Interviewer: The target is a DUF6894 domain-containing protein from Sphingopyxis.

Target sequence: MPRYFFHSSSGQRELDDEGVELRDTDAARVEAARYAGHLLGDNPELINDVDTLRVEVTDEDGCLCCAVLVATVDARRKIERPSPQV

Starting binder: SSVRTFRLRLRLRNEDGEIAIIEIDIYVDDDEDDDDELRLVLIFIAPNRPLTDEMLDEAQEIAIEVVLSQ

Co-folded model of the target and the binder:
């Protein structure tokens, strides 16, 4: 089974030198999402972080197979919606 | 909570003039805030060829821009 490496970044880059054997890139993508969620669960302050949480998945040749980026954005827009008035 | 999904296909040019095609699956979770509509954006990037860090950053910015334009 191919081996995939899950690197994370939330201000500091942490490299994965162990890796995980997974069936294919679809499995690696799902695992990356699970890993990003795990990091958020252990470190909820990342939601308020100045940087995005990034998980980058590479194969044994160092090629980027996929990435998961978690960003919190201010959804408050300059949308003026009139108050319902009688 | 509700989750909206978007799929983008981007064409980014590298320094050699080659075109990298990046497919991005965007998942927007619109829960927990009632007034501010703060969103958690989850972005999956699957390039057809190796990307530089700069190109990956550009793809991320484009994806976030699309979410905000909704």
């Amino acid at each position: 089974m191919p081996r995939y490496f899950f690197h994370s970044s939330s201000g500091q880059r942490e490299l994965d030198d162990e890796g995980v054997e997974l069936r294919d890139t679809d499995a690696a993508r799902v695992e990356a999402a699970r890993y990003a969620g795990h990091l958020l669960g252990d470190n909820p302050e990342l939601i308020n972080d100045v940087d995005t949480l990034r998980v980058e998945v590479t194969d044994e040749d160092g090629c980027l197979c996929c990435a998961v980026l978690v960003a919190t954005v201010d959804a408050r827009r300059k949308i003026e919606r009139p108050s319902p008035q009688v | 909570s509700s989750v909206r999904t978007f799929r983008l296909r981007l064409r980014l040019r590298n320094e050699d003039g080659e075109i990298a095609i990046i497919e991005i699956d965007i998942y927007v979770d619109d829960d927990e805030d009632d007034d501010d509509e703060l969103r958690l954006v989850l972005i999956f990037i699957a390039p057809n060829r190796p990307l530089t860090d700069e190109m990956l950053d550009e793809a991320q910015e484009i994806a976030i821009e699309v979410v905000l334009s909704q």

Designer: Every structure and binding outcome here is a prediction, with no experimental measurement behind it.

Interviewer: In the first trial, which way does Q60Y/L68E push predicted binding?

Designer: Downward, so the starting binder remains the reference. In its helix, Q60 rests against target L69, while L68 grazes target V73 and D74. The variant has no reliable modelled placement. Tyrosine may be too bulky, or glutamate unwelcome beside the acidic D74, but the effects can't be separated.

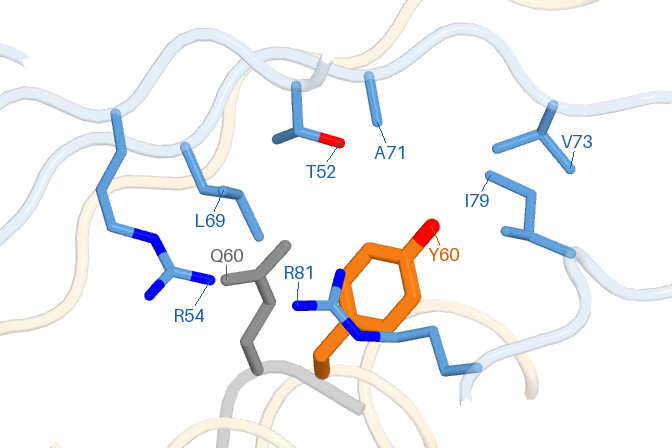
Binder swap Q60Y near target T52, R54 and L69, with the old side chain gray, the new one orange and target residues blue. Each close-up shows one of several predicted models, with close polar atoms joined by dashes; some don't hold up in repeat predictions, and the text doesn't count them.

Interviewer: How is modelled binding affected by I45Q/Q60E?

Designer: Positively, and this becomes the reference. On the binder's third strand, I45 only brushes target C65 and C66, whereas Q45 lies against target R29 and hydrogen-bonds to it. Binder E60 keeps the contact with target L69 and adds a salt bridge to target R54. Binder L51 also gains packing against target C66. Both swaps give an arginine a polar partner, so either could explain the gain.

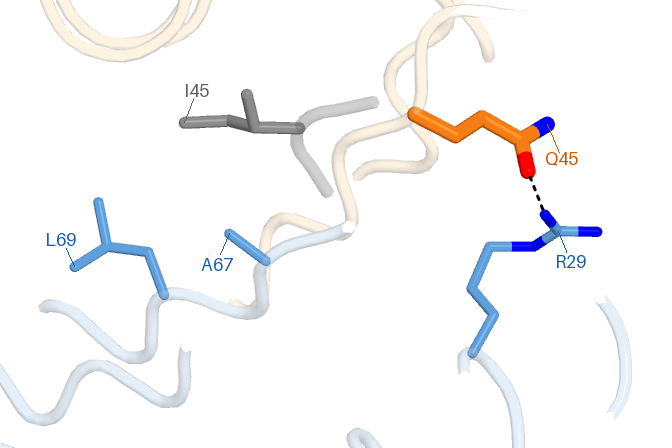
Binder swap I45Q with target R29, A67 and L69.

Interviewer: True or false: relative to the reference, F44A/L51Q is expected to favor binding.

Designer: False; it is predicted to disfavor binding heavily and is dropped. Binder F44 makes a backbone hydrogen bond with target A67 and packs against it. In the following loop, L51 does the same with target L64 and also touches C66. The variant can't be placed with confidence, plausibly because losing the ring and making the leucine polar strips away hydrophobic support for that backbone pairing.

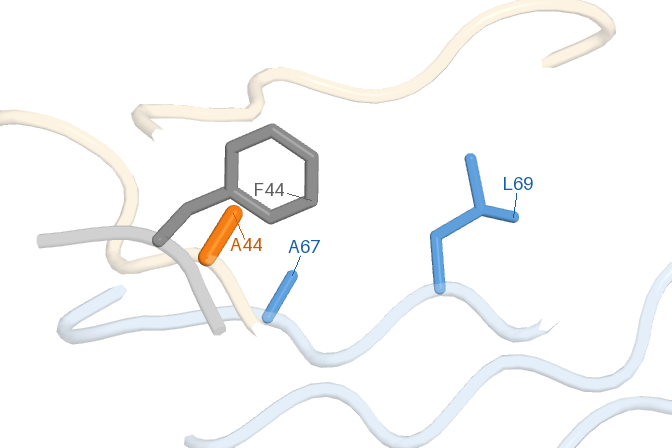
Binder swap F44A with target A67 and L69.

Interviewer: In which direction does L42M move computed binding?

Designer: Upward, and it is carried forward. Either residue on the binder's third strand shares a backbone hydrogen bond with target L69 and leans against it. Elsewhere, binder L56 gains contact with target E56. Flexible, unbranched methionine may let the surfaces settle together better, though its own contacts show no clear cause.

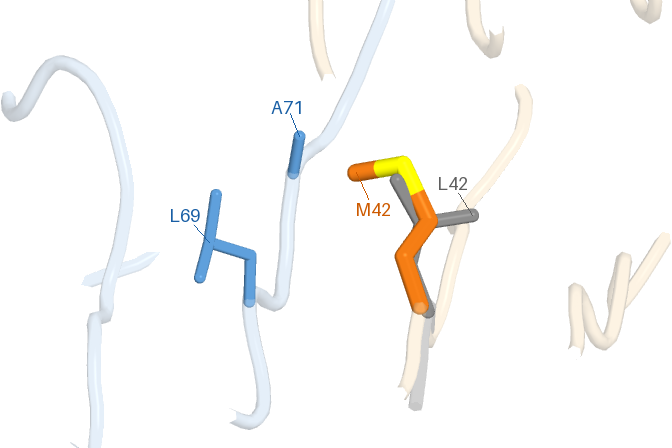
Binder swap L42M with target L69 and A71.

Interviewer: How does L51K affect predicted binding?

Designer: Very negatively, so leucine stays. Binder L51 nestles against target L64 and C66, and with lysine no dependable bound arrangement emerges. This swap comes alone, so the loss belongs to this position. The likely cost is putting a charge, which prefers water, against a nonpolar patch.

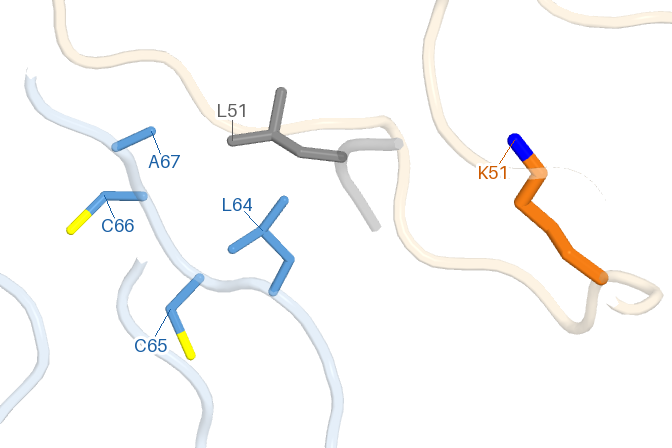
Binder swap L51K, overlaid on the earlier pose, with target L64, C65, C66 and A67.

Interviewer: True or false: E37R/R39H would favor binding in the prediction.

Designer: True, and both join the reference. On the binder's third strand, R37 keeps the packing against target T72 and adds a hydrogen bond to target N48. Binder H39 retains the contact with target I47, and also packs against and hydrogen-bonds to T72. Binder L38 and L68 pick up target V73 and K78, respectively. Arginine's reach and histidine's compact polar ring seem to suit these neighbors, though neither can claim the credit alone.

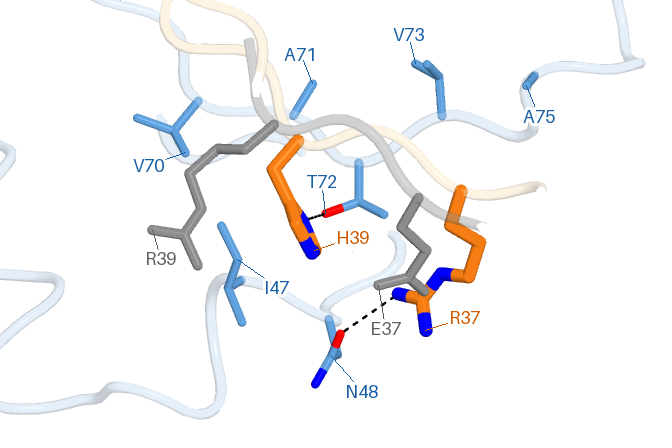
Binder swaps E37R/R39H with target I47, N48 and T72.

Interviewer: Where does V3I push expected binding?

Designer: Nowhere; it stays about level, and the reference keeps valine. This binder loop position has no lasting contact with the target in either form, so the extra carbon has nothing there to grip.

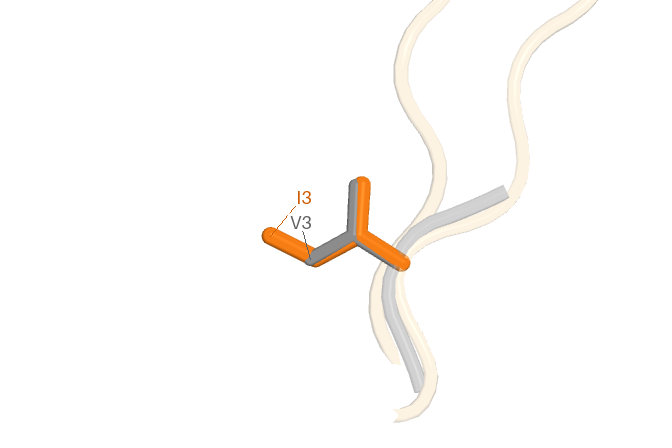
Binder swap V3I, with no target residue near enough to draw.

Interviewer: How is computed binding affected by L51V/D53K?

Designer: Negatively, by a wide margin, and neither is kept. Binder V51 still touches target L64, but loses the backbone hydrogen bond to it and the packing against target C66. In the binder's helix, D53 sits near the like-charged target E56, and K53 merely trades that for another like charge, target R54. Binder L68 loses target K78, and gains at binder L40 and A46 don't compensate. Valine may be too short, though lysine could share the blame.

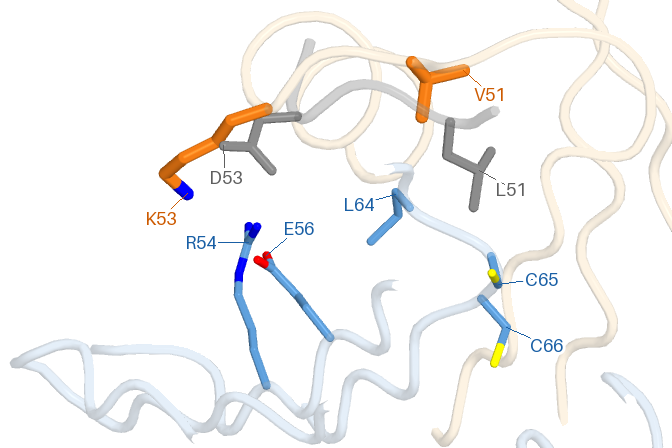
Binder swaps L51V/D53K with target R54, E56, L64 and C66.

Interviewer: True or false: E60M/S69E is predicted to favor binding over the reference.

Designer: False; predicted binding is essentially unaffected, and the reference stands. Binder M60 rests on target L69 just as E60 does, which suggests that a flexible side chain can serve here without a charge. Near the binder's end, S69 only skims target K78, and E69 finds no steady partner.

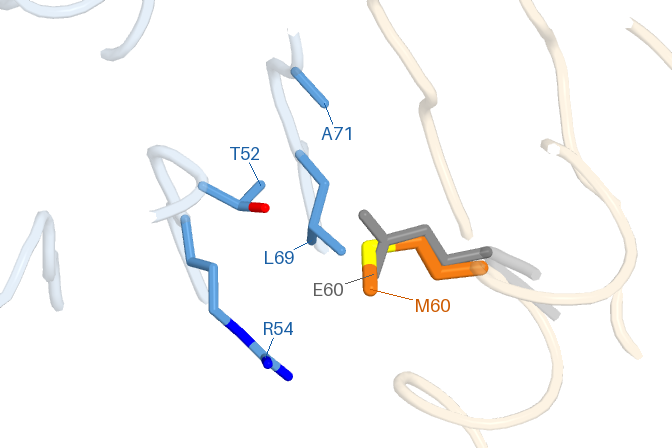
Binder swap E60M with target T52, R54, L69 and A71.

Interviewer: In which direction does D36N/L51M send modelled binding?

Designer: Upward, giving a new reference. In its loop, binder N36 gives up the salt bridge with target R76, but still lies against it and keeps the backbone hydrogen bond to target A75. Binder M51 preserves leucine's backbone bond to target L64 and its packing against L64 and C66. Binder A46 gains a backbone bond to target C65. Methionine may ease that pairing, but its contribution isn't isolated.

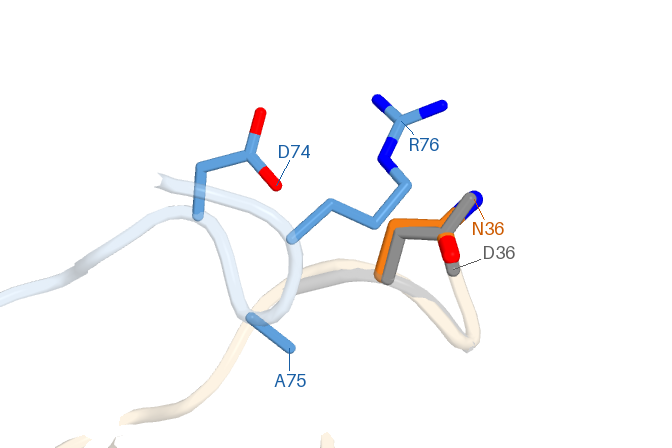
Binder swap D36N with target D74, A75 and R76.

Interviewer: How is predicted binding affected by S69A?

Designer: It isn't, really, so serine remains. Neither side chain at this end of the binder's helix holds on to the target. Neighboring L68 loses its contact with target A75 at no evident cost.

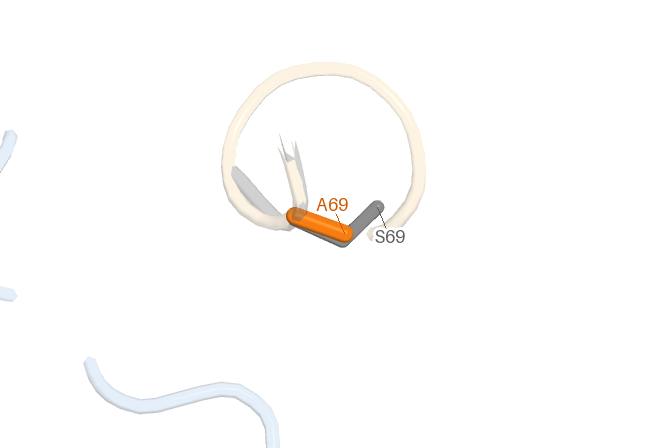
Binder swap S69A, with no target residue close enough to show.

Interviewer: True or false: D30Q/V66F would improve computed binding.

Designer: False; it comes out much the same, and the pair is left behind. Binder positions 30, on the second strand, and 66, in the helix, make no persistent target contact before or after. Binder L38 loses its packing against target V73, apparently harmlessly.

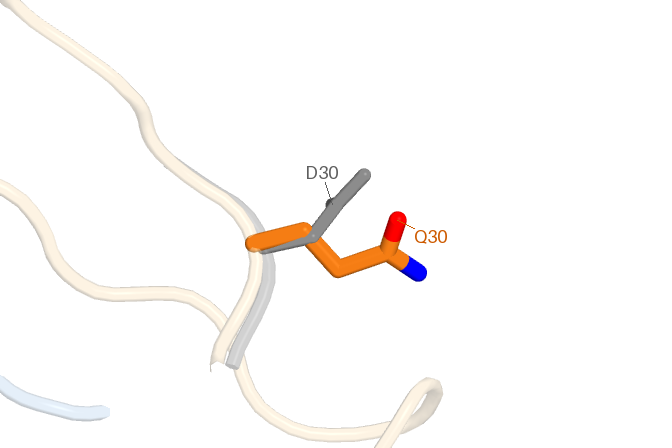
Binder swap D30Q, with no target residue within drawing range.

Interviewer: Which way does E18K/D53S push predicted binding?

Designer: Neither way to speak of, so the reference holds. Binder position 18, on the second strand, stays out of the interface. Binder S53 removes the like-charge pairing with target E56 and lightly touches target L64. That hints that the repulsion costs little to begin with.

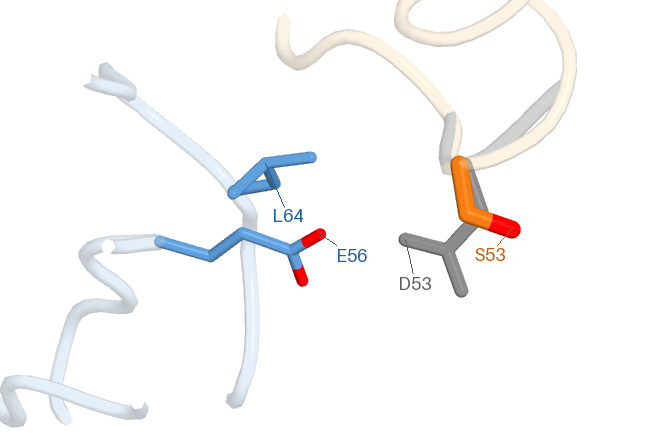
Binder swap D53S with target E56 and L64.

Interviewer: How does A20V/E61R affect expected binding?

Designer: Hardly at all, and neither is adopted. Position 20 is on the binder's second strand and 61 is in its helix. Neither engages the target steadily in either version, which probably explains why even a charge reversal passes unnoticed.

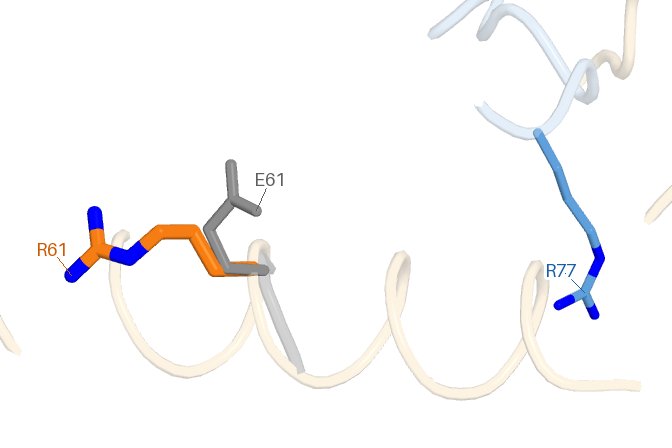
Binder swap E61R with target R77.

Interviewer: True or false: against the reference, L56F/L68M is modelled to favor binding.

Designer: False; it is expected to disfavor binding and is set aside. In the binder's helix, F56 touches target E56, L64, A67 and L69, as leucine does, and M68 reaches target V73 as well as A75. Binder L40 also gains V73, and D53 is no longer close to target E56. However, binder D57 loses its salt bridge to target R54, and I64 loses V73. Perhaps the larger ring displaces the helix, though methionine could contribute.

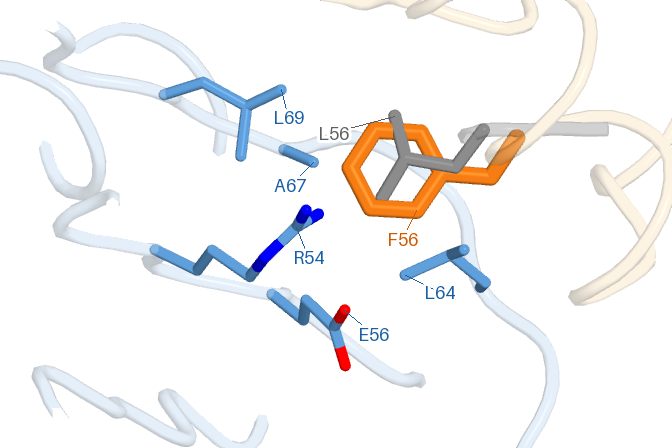
Binder swap L56F with target R54, E56, L64, A67 and L69.

Interviewer: In which direction does M42E/F44W push computed binding?

Designer: Steeply downward, so the reference is unchanged. Binder M42 and F44 form backbone bonds with target L69 and A67, respectively, and their side chains cover those residues. The variant finds no convincing docked position. A charge on this nonpolar surface, an oversized ring, or both could disrupt the strand pairing.

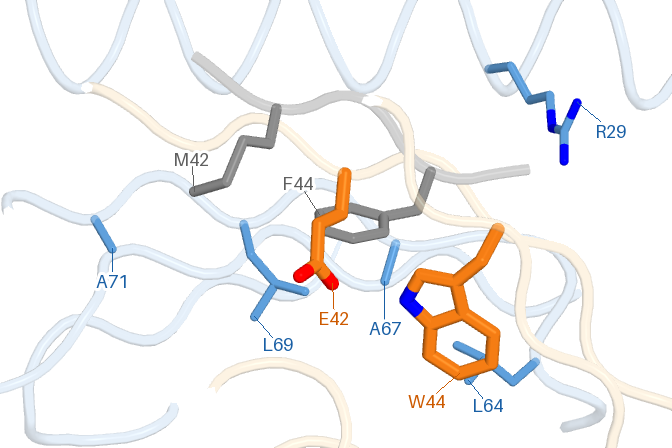
Binder swaps M42E/F44W with target R29, L64, A67, L69 and A71.

Interviewer: How is modelled binding affected by M51W/T52L?

Designer: Negatively, and both are discarded. Binder W51 has no stable target contact, forfeiting methionine's backbone bond to target L64 and its packing against L64 and C66. Binder position 52 only brushes L64 either way. A new contact between binder N48 and target C63 doesn't make up the loss. Tryptophan is probably too large for this spot.

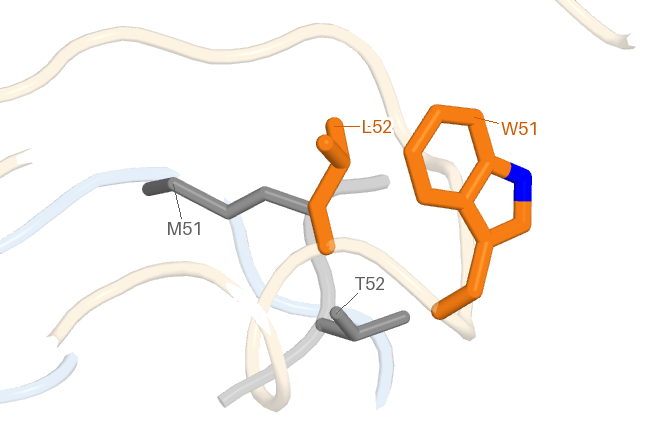
Binder swaps M51W/T52L, with the old binder overlaid on the new pose and no target residue near enough to draw.

Interviewer: True or false: L56N/D57E would strengthen predicted binding.

Designer: False; predicted binding falls sharply, and the swaps are not retained. Binder L56 sits among target E56, L64, A67 and L69, while binder D57 forms a salt bridge with target R54. No trustworthy placement emerges for the variant. Asparagine likely suits that mostly nonpolar patch poorly, and glutamate, though still acidic, may alter the bridge's geometry.

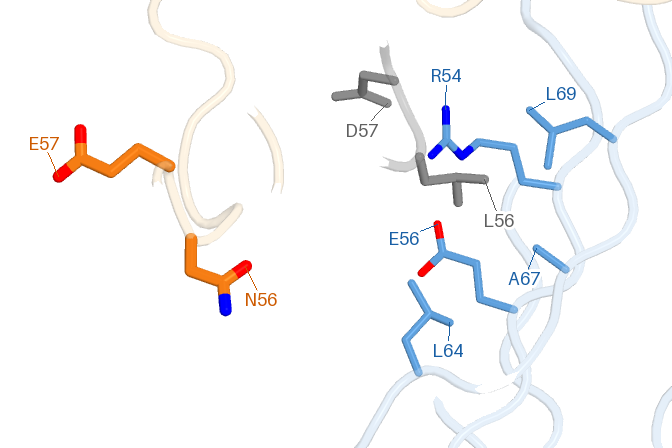
Binder swaps L56N/D57E, overlaid on the earlier pose, with target R54, E56, L64, A67 and L69.

Interviewer: Which design comes out best overall?

Designer: The one carrying D36N/E37R/R39H/L42M/I45Q/L51M/Q60E. It is predicted to bind far better than the start, with a confidently modelled interface.

Final binder: SSVRTFRLRLRLRNEDGEIAIIEIDIYVDDDEDDDNRLHLVMIFQAPNRPMTDEMLDEAEEIAIEVVLSQ

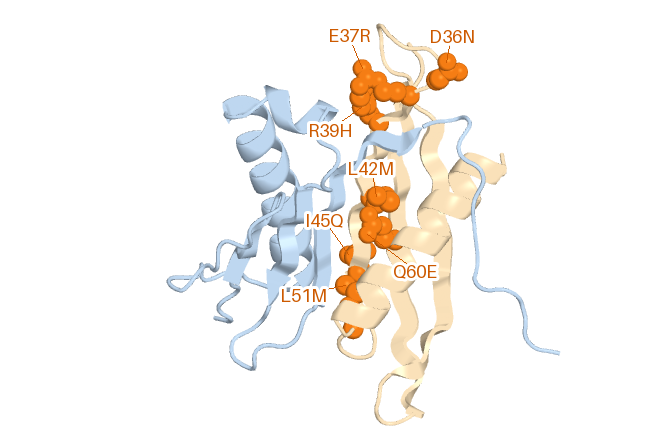
The whole final complex, with the target pale blue, the binder pale orange and side chains that differ from the start as orange spheres.

Interviewer: What does this target want from a binder?

Designer: The predictions favor a strand and its flanking loops paired with the target's backbone from L64 to A75, backed by well-fitting hydrophobic side chains. Binder M42, F44 and L56 cover the surface around target A67 and L69. Binder position 51 does best with methionine or leucine against target L64 and C66.

Around that core, they favor polar partners: binder Q45 for target R29, R37 for target N48, H39 for target T72, and D57 and E60 for target R54. Most of these arrive in paired swaps, so their individual worth is uncertain, and the charges at binder 36 and 60 appear dispensable.

They disfavor lysine at binder 51 most clearly. Paired swaps also warn against making the core at 42, 44, 51 and 56 polar, smaller or bulkier, while swaps away from the interface leave predicted binding about where it is.